# Nanobody replacements against a Rhizobium DUF982 protein

The target is a DUF982 domain-containing protein from a Rhizobium species.

Target sequence: MDMWKPPVIIIGTESGAMFTIADSRAAIDFLLMRWTGKLSPAYQTAIYVCGRSIADQKETAAAQEAFLAVLSDAEIAFDFLQ

Starting nanobody, numbered sequentially along the chain: EVQLVESGGGLVQAGGSLRLSCAASGFTLSNYLTTWYRQAPGKEREWVAAIQPGIGTGYADSVKGRFTISRDNSKNTVYLQMNSLKPEDTAVYYCNVVGLLSGDPLIDYWGQGTQVTVSS

The two are predicted to dock like this:
Amino acid sequence: MDMWKPPVIIIGTESGAMFTIADSRAAIDFLLMRWTGKLSPAYQTAIYVCGRSIADQKETAAAQEAFLAVLSDAEIAFDFLQ
Amino acid sequence: EVQLVESGGGLVQAGGSLRLSCAASGFTLSNYLTTWYRQAPGKEREWVAAIQPGIGTGYADSVKGRFTISRDNSKNTVYLQMNSLKPEDTAVYYCNVVGLLSGDPLIDYWGQGTQVTVSS
């Protein structure tokens, strides 16, 4: 399992709950189970790129970038967990 | 064997309606993201609409208000209801399913496509 360095912390959920996303599997779980925004091409891309990162066990930076793009598209605040 | 089969395409007059079906066999649609894409000759494949059970739906701006994506779990099928069709909607429509089963690698299945032709 390829960990994201640094992990991402999602801050701006509607419920006020925070989520730490430390790898591509956690990102997909969030998108499939916790997502409250609209589905979009960015959402589609994040699922695909994160899934490919898991399958190929590489390109974790691209997976993180795709995930952050969907958060930005939905205007969901996040930070990096240093 | 895993298959996605699109159907329901055809020739229709502008302003008309069609309902596309994407029937899955060999697996259950469950928590997978199902997406309709379309591709017109000489153009790149375009994201049209998506459904994720329990989360919601999404639509491209060009089809919003005219197209509706839905799912029938009992038939393991996703539908795209297309109303107020325009010549610009002419394309081959593809169904795509992506997602992860517990412990399994990413699935990324595509159908063969169904032709929709809208005449003026």

All structures and binding outcomes here are computed predictions, with no affinity measurements behind them.

## Trial 1: I51V+Q52M+I55W

In the binder's CDR2, I51 grazes target L39, Q52 rests against target L32 and L39, and I55 covers target L32, M33 and W35. Here's the takeaway: predicted binding deteriorates sharply. No reliable complex emerges. Tryptophan may be too bulky here, but the replacements can't be judged separately.

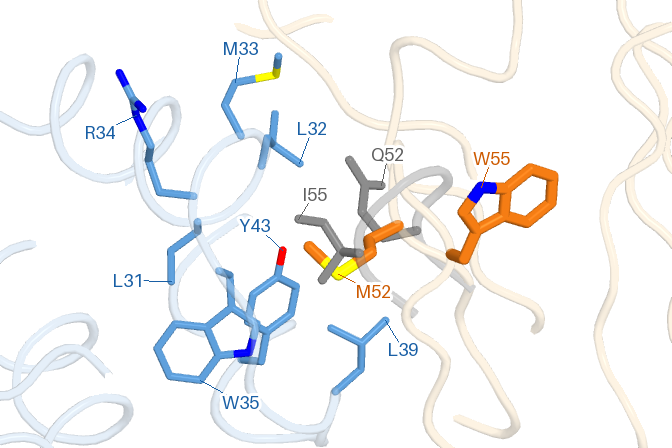
Q52M and I55W near target L32, M33, W35 and L39, with old side chains gray, new ones orange and target residues blue. Dashes in these pictures mark polar contacts in a single prediction; some don't hold up in repeat predictions, and the text doesn't count them.

## Trial 2: S102P

Binder S102, in CDR3, only brushes target R25. In the modelled complex, S102P is affinity-neutral. Proline is equally peripheral, which probably explains the tolerance. Binder L106 gains target I47 while binder D108 loses target Y48, and the starting design remains the current lead.

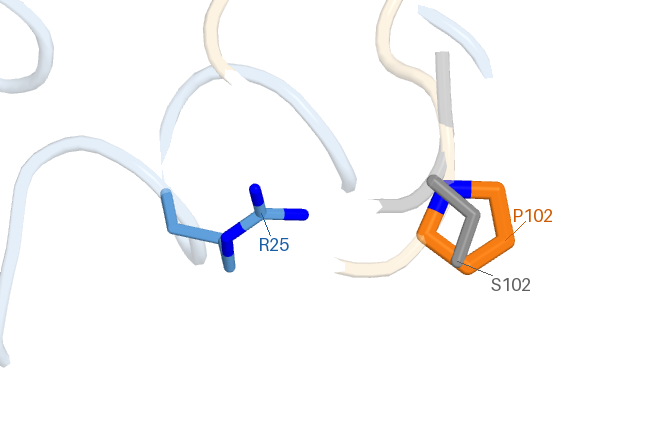
S102P beside target R25.

## Trial 3: T35Q

Binder T35, in CDR1, sits against target Q44 and hydrogen-bonds to it. Incorporating T35Q is predicted to reduce affinity severely, leaving no trustworthy binding mode. Glutamine can also form hydrogen bonds, but its extra length probably overshoots a partner that threonine already reaches.

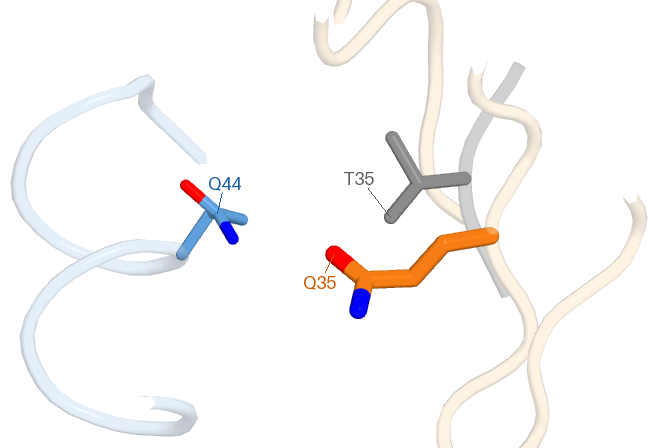
T35Q beside target Q44.

## Trial 4: G58M

Binder G58, in CDR2, makes marginal contact with target L39. With G58M in place, modelled engagement is far worse than for the current lead, and the binder can't be placed with confidence. A lightly touching glycine can look like spare room, yet there may be no space for a side chain.

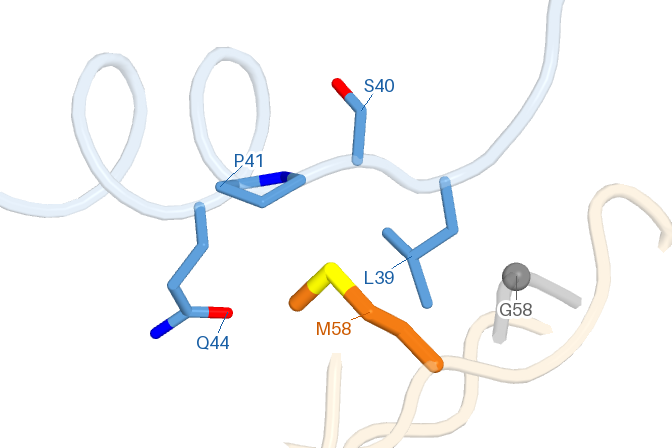
G58M near target L39, S40, P41 and Q44.

## Trial 5: G58I

The same binder glycine beside target L39 now becomes isoleucine. The takeaway for G58I is that predicted binding deteriorates badly, again without a dependable complex. Both flexible and branched hydrophobes fare poorly, suggesting a need for glycine's small size or backbone freedom.

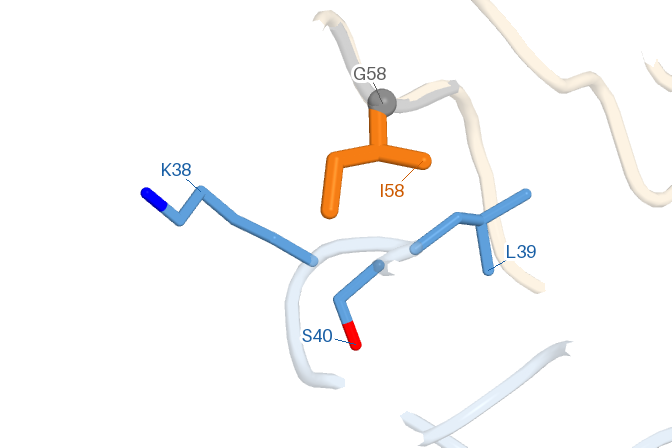
G58I, overlaid on the earlier design's pose, near target K38, L39 and S40.

## Trial 6: N31L+L100K+L106S

Binder N31 in CDR1 skims target L32. In CDR3, L100 lies against target R25 and I28, and L106 against target G51 and R52. This variant is computed to be strongly affinity-reducing, with no credible docking. Plausibly, lysine brings a positive charge too near R25 and serine gives up nonpolar coverage of the helix, though neither is tested alone.

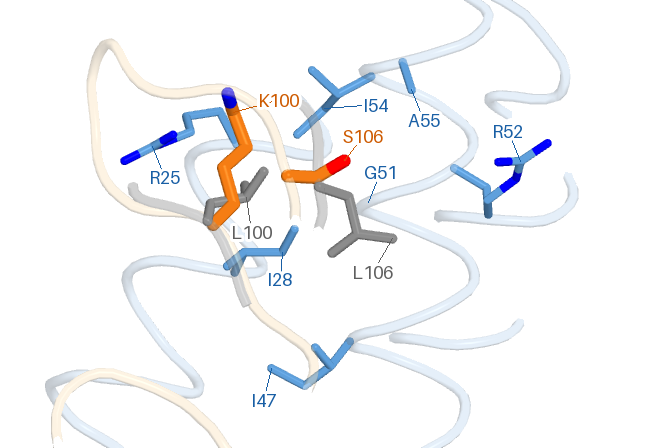
L100K and L106S, overlaid on the earlier design's pose, near target R25, I28, G51 and R52.

## Trial 7: A50F+T57W+L100W

In CDR2, binder A50 nestles against target L39 and T57 grazes target K38 and L39, while CDR3's L100 meets target R25 and I28. Incorporating these replacements is expected to reduce affinity drastically. The complex becomes uncertain, perhaps because the added aromatic rings crowd surfaces that already meet.

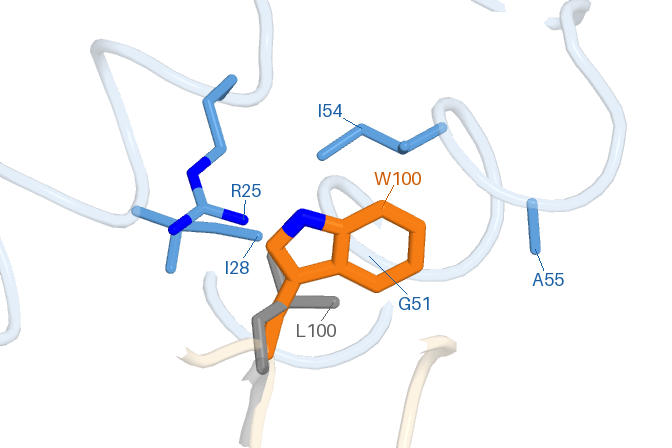
L100W, overlaid on the earlier design's pose, near target R25, I28 and I54.

## Trial 8: L33I+G56W

Binder L33 in CDR1 leans on target Y43 and Q44, and G56 in CDR2 just reaches target L39. With both replacements in place, predicted engagement is much worse than for the current lead, and no convincing arrangement appears. Isoleucine's branching near the backbone or tryptophan's rigid bulk could be responsible.

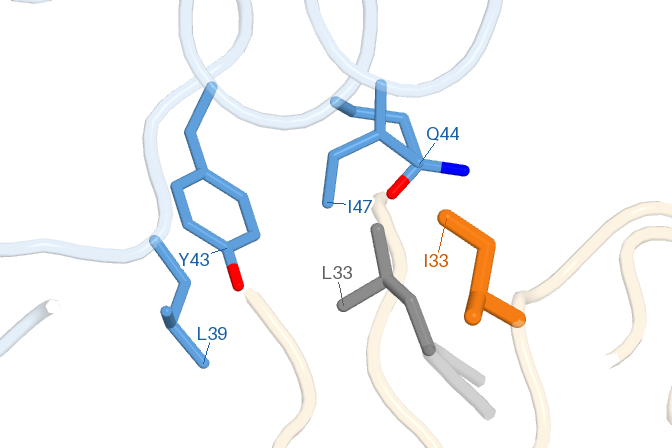
L33I near target L39, Y43, Q44 and I47.

## Trial 9: T57D

Binder T57 lies at the fringe of target K38 and L39. The takeaway here is that predicted binding improves, and T57D becomes the current lead.

Aspartate touches those residues just as lightly. Elsewhere, binder N96 gains a hydrogen bond to target Y48, binder V98 meets that same ring, and binder L106 reaches target I28, while binder L33 loses target Q44. Attraction to K38 is conceivable, but no salt bridge appears, so the local contacts don't explain the gain.

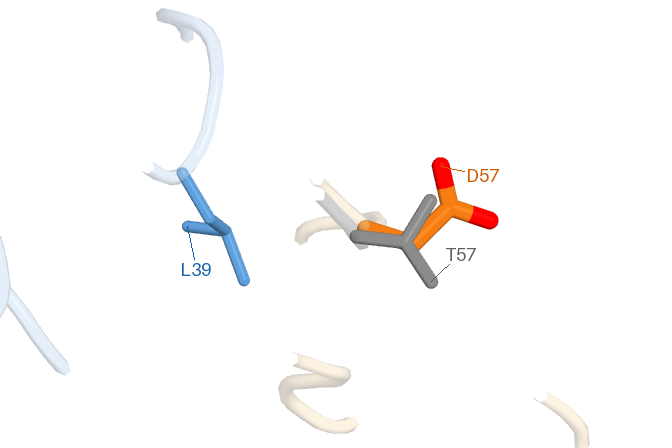
T57D beside target L39.

## Trial 10: T35K+V98G

Binder T35 hydrogen-bonds to target Q44, and V98 in CDR3 rests on target Y48. In the computed complex, this pair is heavily affinity-reducing, with no reliable orientation. Lysine, like glutamine earlier, is probably too long for position 35, and glycine removes a hydrophobic contact. Either could be enough.

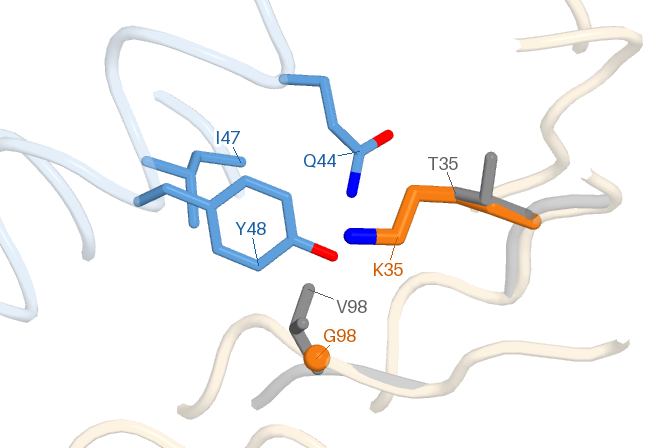
T35K and V98G, overlaid on the earlier design's pose, near target Q44, I47 and Y48.

## Trial 11: S102K+P105L

In CDR3, binder S102 brushes target R25 and P105 has no lasting contact. Incorporating the pair is predicted to leave affinity about the same, so the current lead stays.

Neither new side chain holds on to the target, consistent with exposed positions. Other contacts shuffle: binder D57 gains a backbone-to-backbone hydrogen bond with target L39 and binder L33 meets target Q44 and I47, but hydrogen bonds from binder Q52 to target L32 and binder N96 to target Y48 disappear.

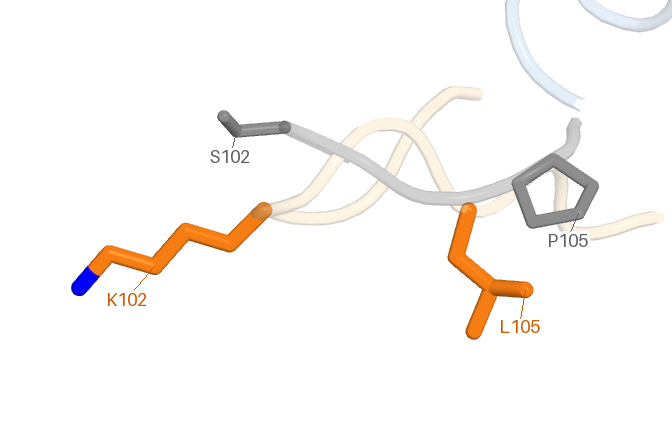
S102K and P105L, with the old binder overlaid on the new pose and no target residue close enough to draw.

## Trial 12: Q52N+G56R+V98L

Binder Q52 touches target L32 and hydrogen-bonds to its backbone, G56 skims target L39, and V98 contacts target Y48. With these replacements in place, the target is predicted to be engaged better than by the current lead, and all of them carry forward.

The shorter N52 lies against target L39 and hydrogen-bonds to target Y43. R56 extends across target T36 and L39, and L98 spans target I47 and Y48. Binder P53 also picks up target L32, although binder I55 loses target W35. Fuller coverage of L39 and the neighbouring helix probably helps, but no single replacement can take the credit.

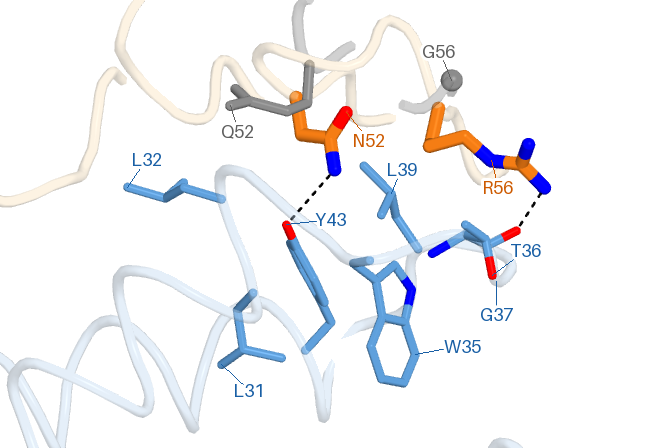
Q52N and G56R near target L32, T36, L39 and Y43.

## Trial 13: D57F+L101T+D108Y

Binder D57 shares a backbone hydrogen bond with target L39. In CDR3, L101 grazes target R25 and D108 grazes target Y48. The takeaway is that predicted binding holds steady, and the current lead is unchanged.

F57 keeps the backbone bond, which needs no particular side chain. T101 adds a hydrogen bond from its backbone to target R25, and Y108 settles against target Y48. However, framework W47 of the binder loses its hold on target Q44, so gains and losses may cancel.

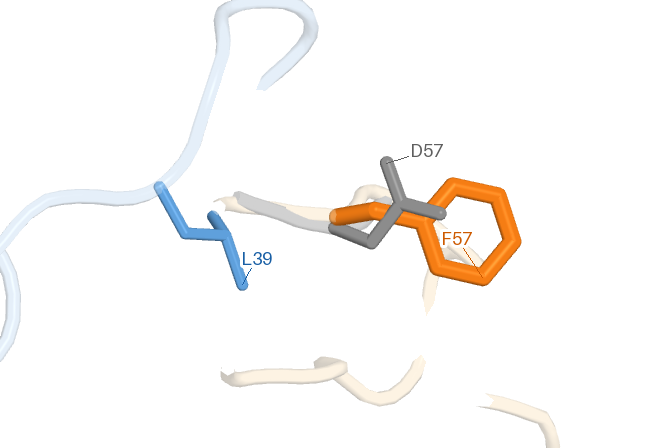
D57F beside target L39.

## Trial 14: I51M+G58N+S102E

Binder I51 and G58 both lightly touch target L39, and S102 lightly touches target R25. For the modelled complex, this variant is strongly affinity-reducing.

M51 and E102 stay marginal, while N58 presses against target L39 and hydrogen-bonds to its backbone. Binder W47 loses target Q44, and binder L33 trades target I47 for L39. A side chain at 58 may shift the binder out of register, which would fit the earlier single replacements. A new hydrogen bond evidently doesn't guarantee a better prediction.

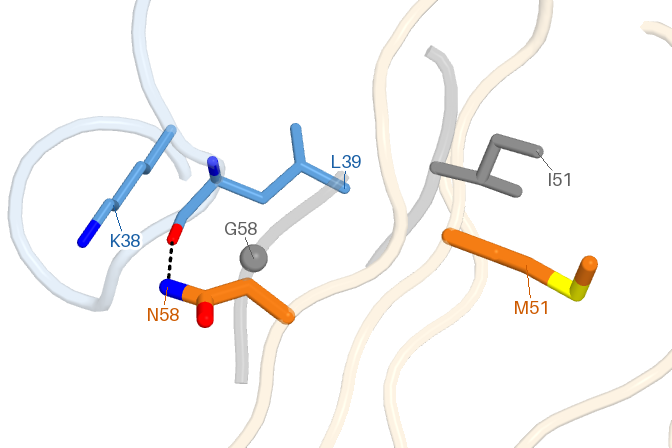
G58N and I51M near target K38 and L39.

## Trial 15: L101T+P105G

Binder L101 sits at the edge of target R25, and P105 makes no persistent contact. Incorporating L101T+P105G is predicted to boost affinity, making this the current lead.

T101 again hydrogen-bonds through its backbone to target R25. G105 stays clear of the target, but its neighbour D104 now forms a salt bridge with R25 and lies against target I54. Glycine may free CDR3 to bring that aspartate into position, though its effect isn't separated from threonine's.

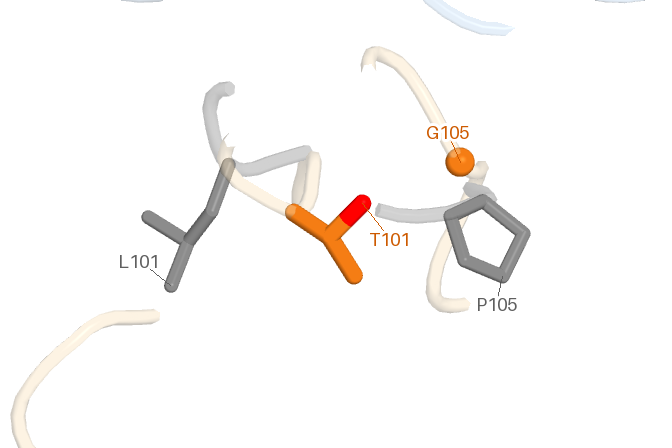
L101T and P105G, with no target residue close enough to draw.

## Trial 16: N52F+G58V+T101D

Binder N52 contacts target L39 and hydrogen-bonds to target Y43, G58 skims L39, and T101's backbone bonds to target R25. With these replacements in place, predicted engagement falls far below the current lead's, and no dependable complex forms. Phenylalanine can't keep asparagine's hydrogen bond, and valine again fills position 58. Both are plausible causes, while aspartate's role is unresolved.

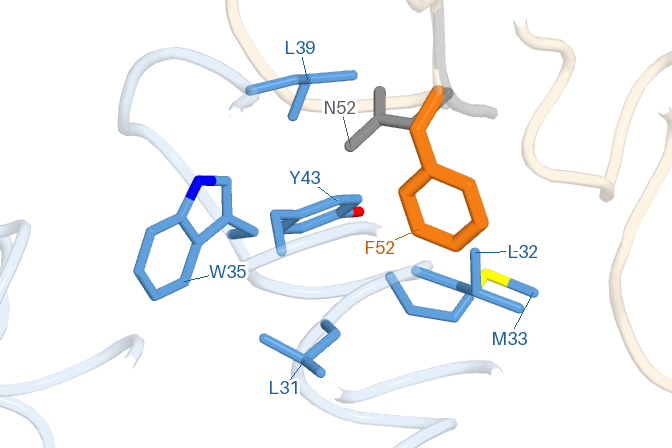
N52F, overlaid on the earlier design's pose, near target L32, W35, L39 and Y43.

## The resulting design and what the predictions favor

The best design overall comes from trial 15 and carries Q52N+G56R+T57D+V98L+L101T+P105G. Its interface is confidently modelled, and its predicted binding is far better than the starting nanobody's.

Final sequence: EVQLVESGGGLVQAGGSLRLSCAASGFTLSNYLTTWYRQAPGKEREWVAAINPGIRDGYADSVKGRFTISRDNSKNTVYLQMNSLKPEDTAVYYCNVLGLTSGDGLIDYWGQGTQVTVSS

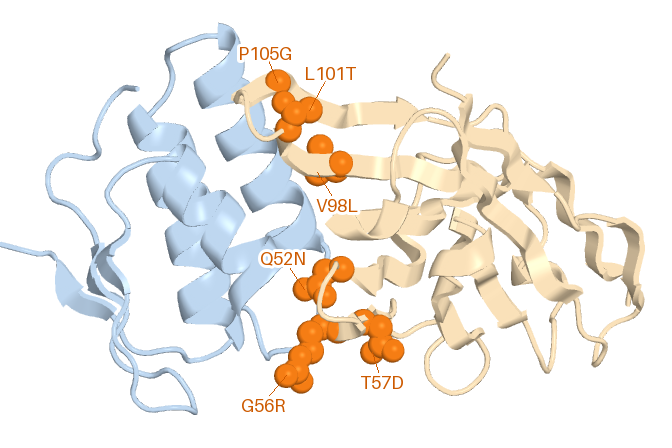
The final complex, with the target pale blue, the binder pale orange and side chains that differ from the start as orange spheres.

At target Q44, the predictions favor keeping the hydrogen bonds from binder T35, W47 and N96, with L33 and Y37 close around them. Position 35 appears to need a short polar side chain.

Around target L39, they favor the binder's small A50, a compact hydrogen-bonding N52 that reaches target Y43, and a long, flexible R56. Position 57 supplies a backbone bond, with aspartate preferred over the original threonine. Position 58 is best left as glycine, since every variant replacing it fares far worse.

Along the target helices, the favored binder has leucines at 98, 100 and 106 covering target I28, I47, Y48, G51, R52 and I54, and meets target R25 with T101's backbone and acidic D104. Position 102 looks tolerant, and glycine at 105 may help the loop settle.

The predictions argue against longer side chains at 35 and any side chain at 58. More tentatively, because these appear only in combinations, they disfavor large aromatics at 50, 52, 55, 56 and 100, and stripping hydrophobic side chains from 98, 100 and 106.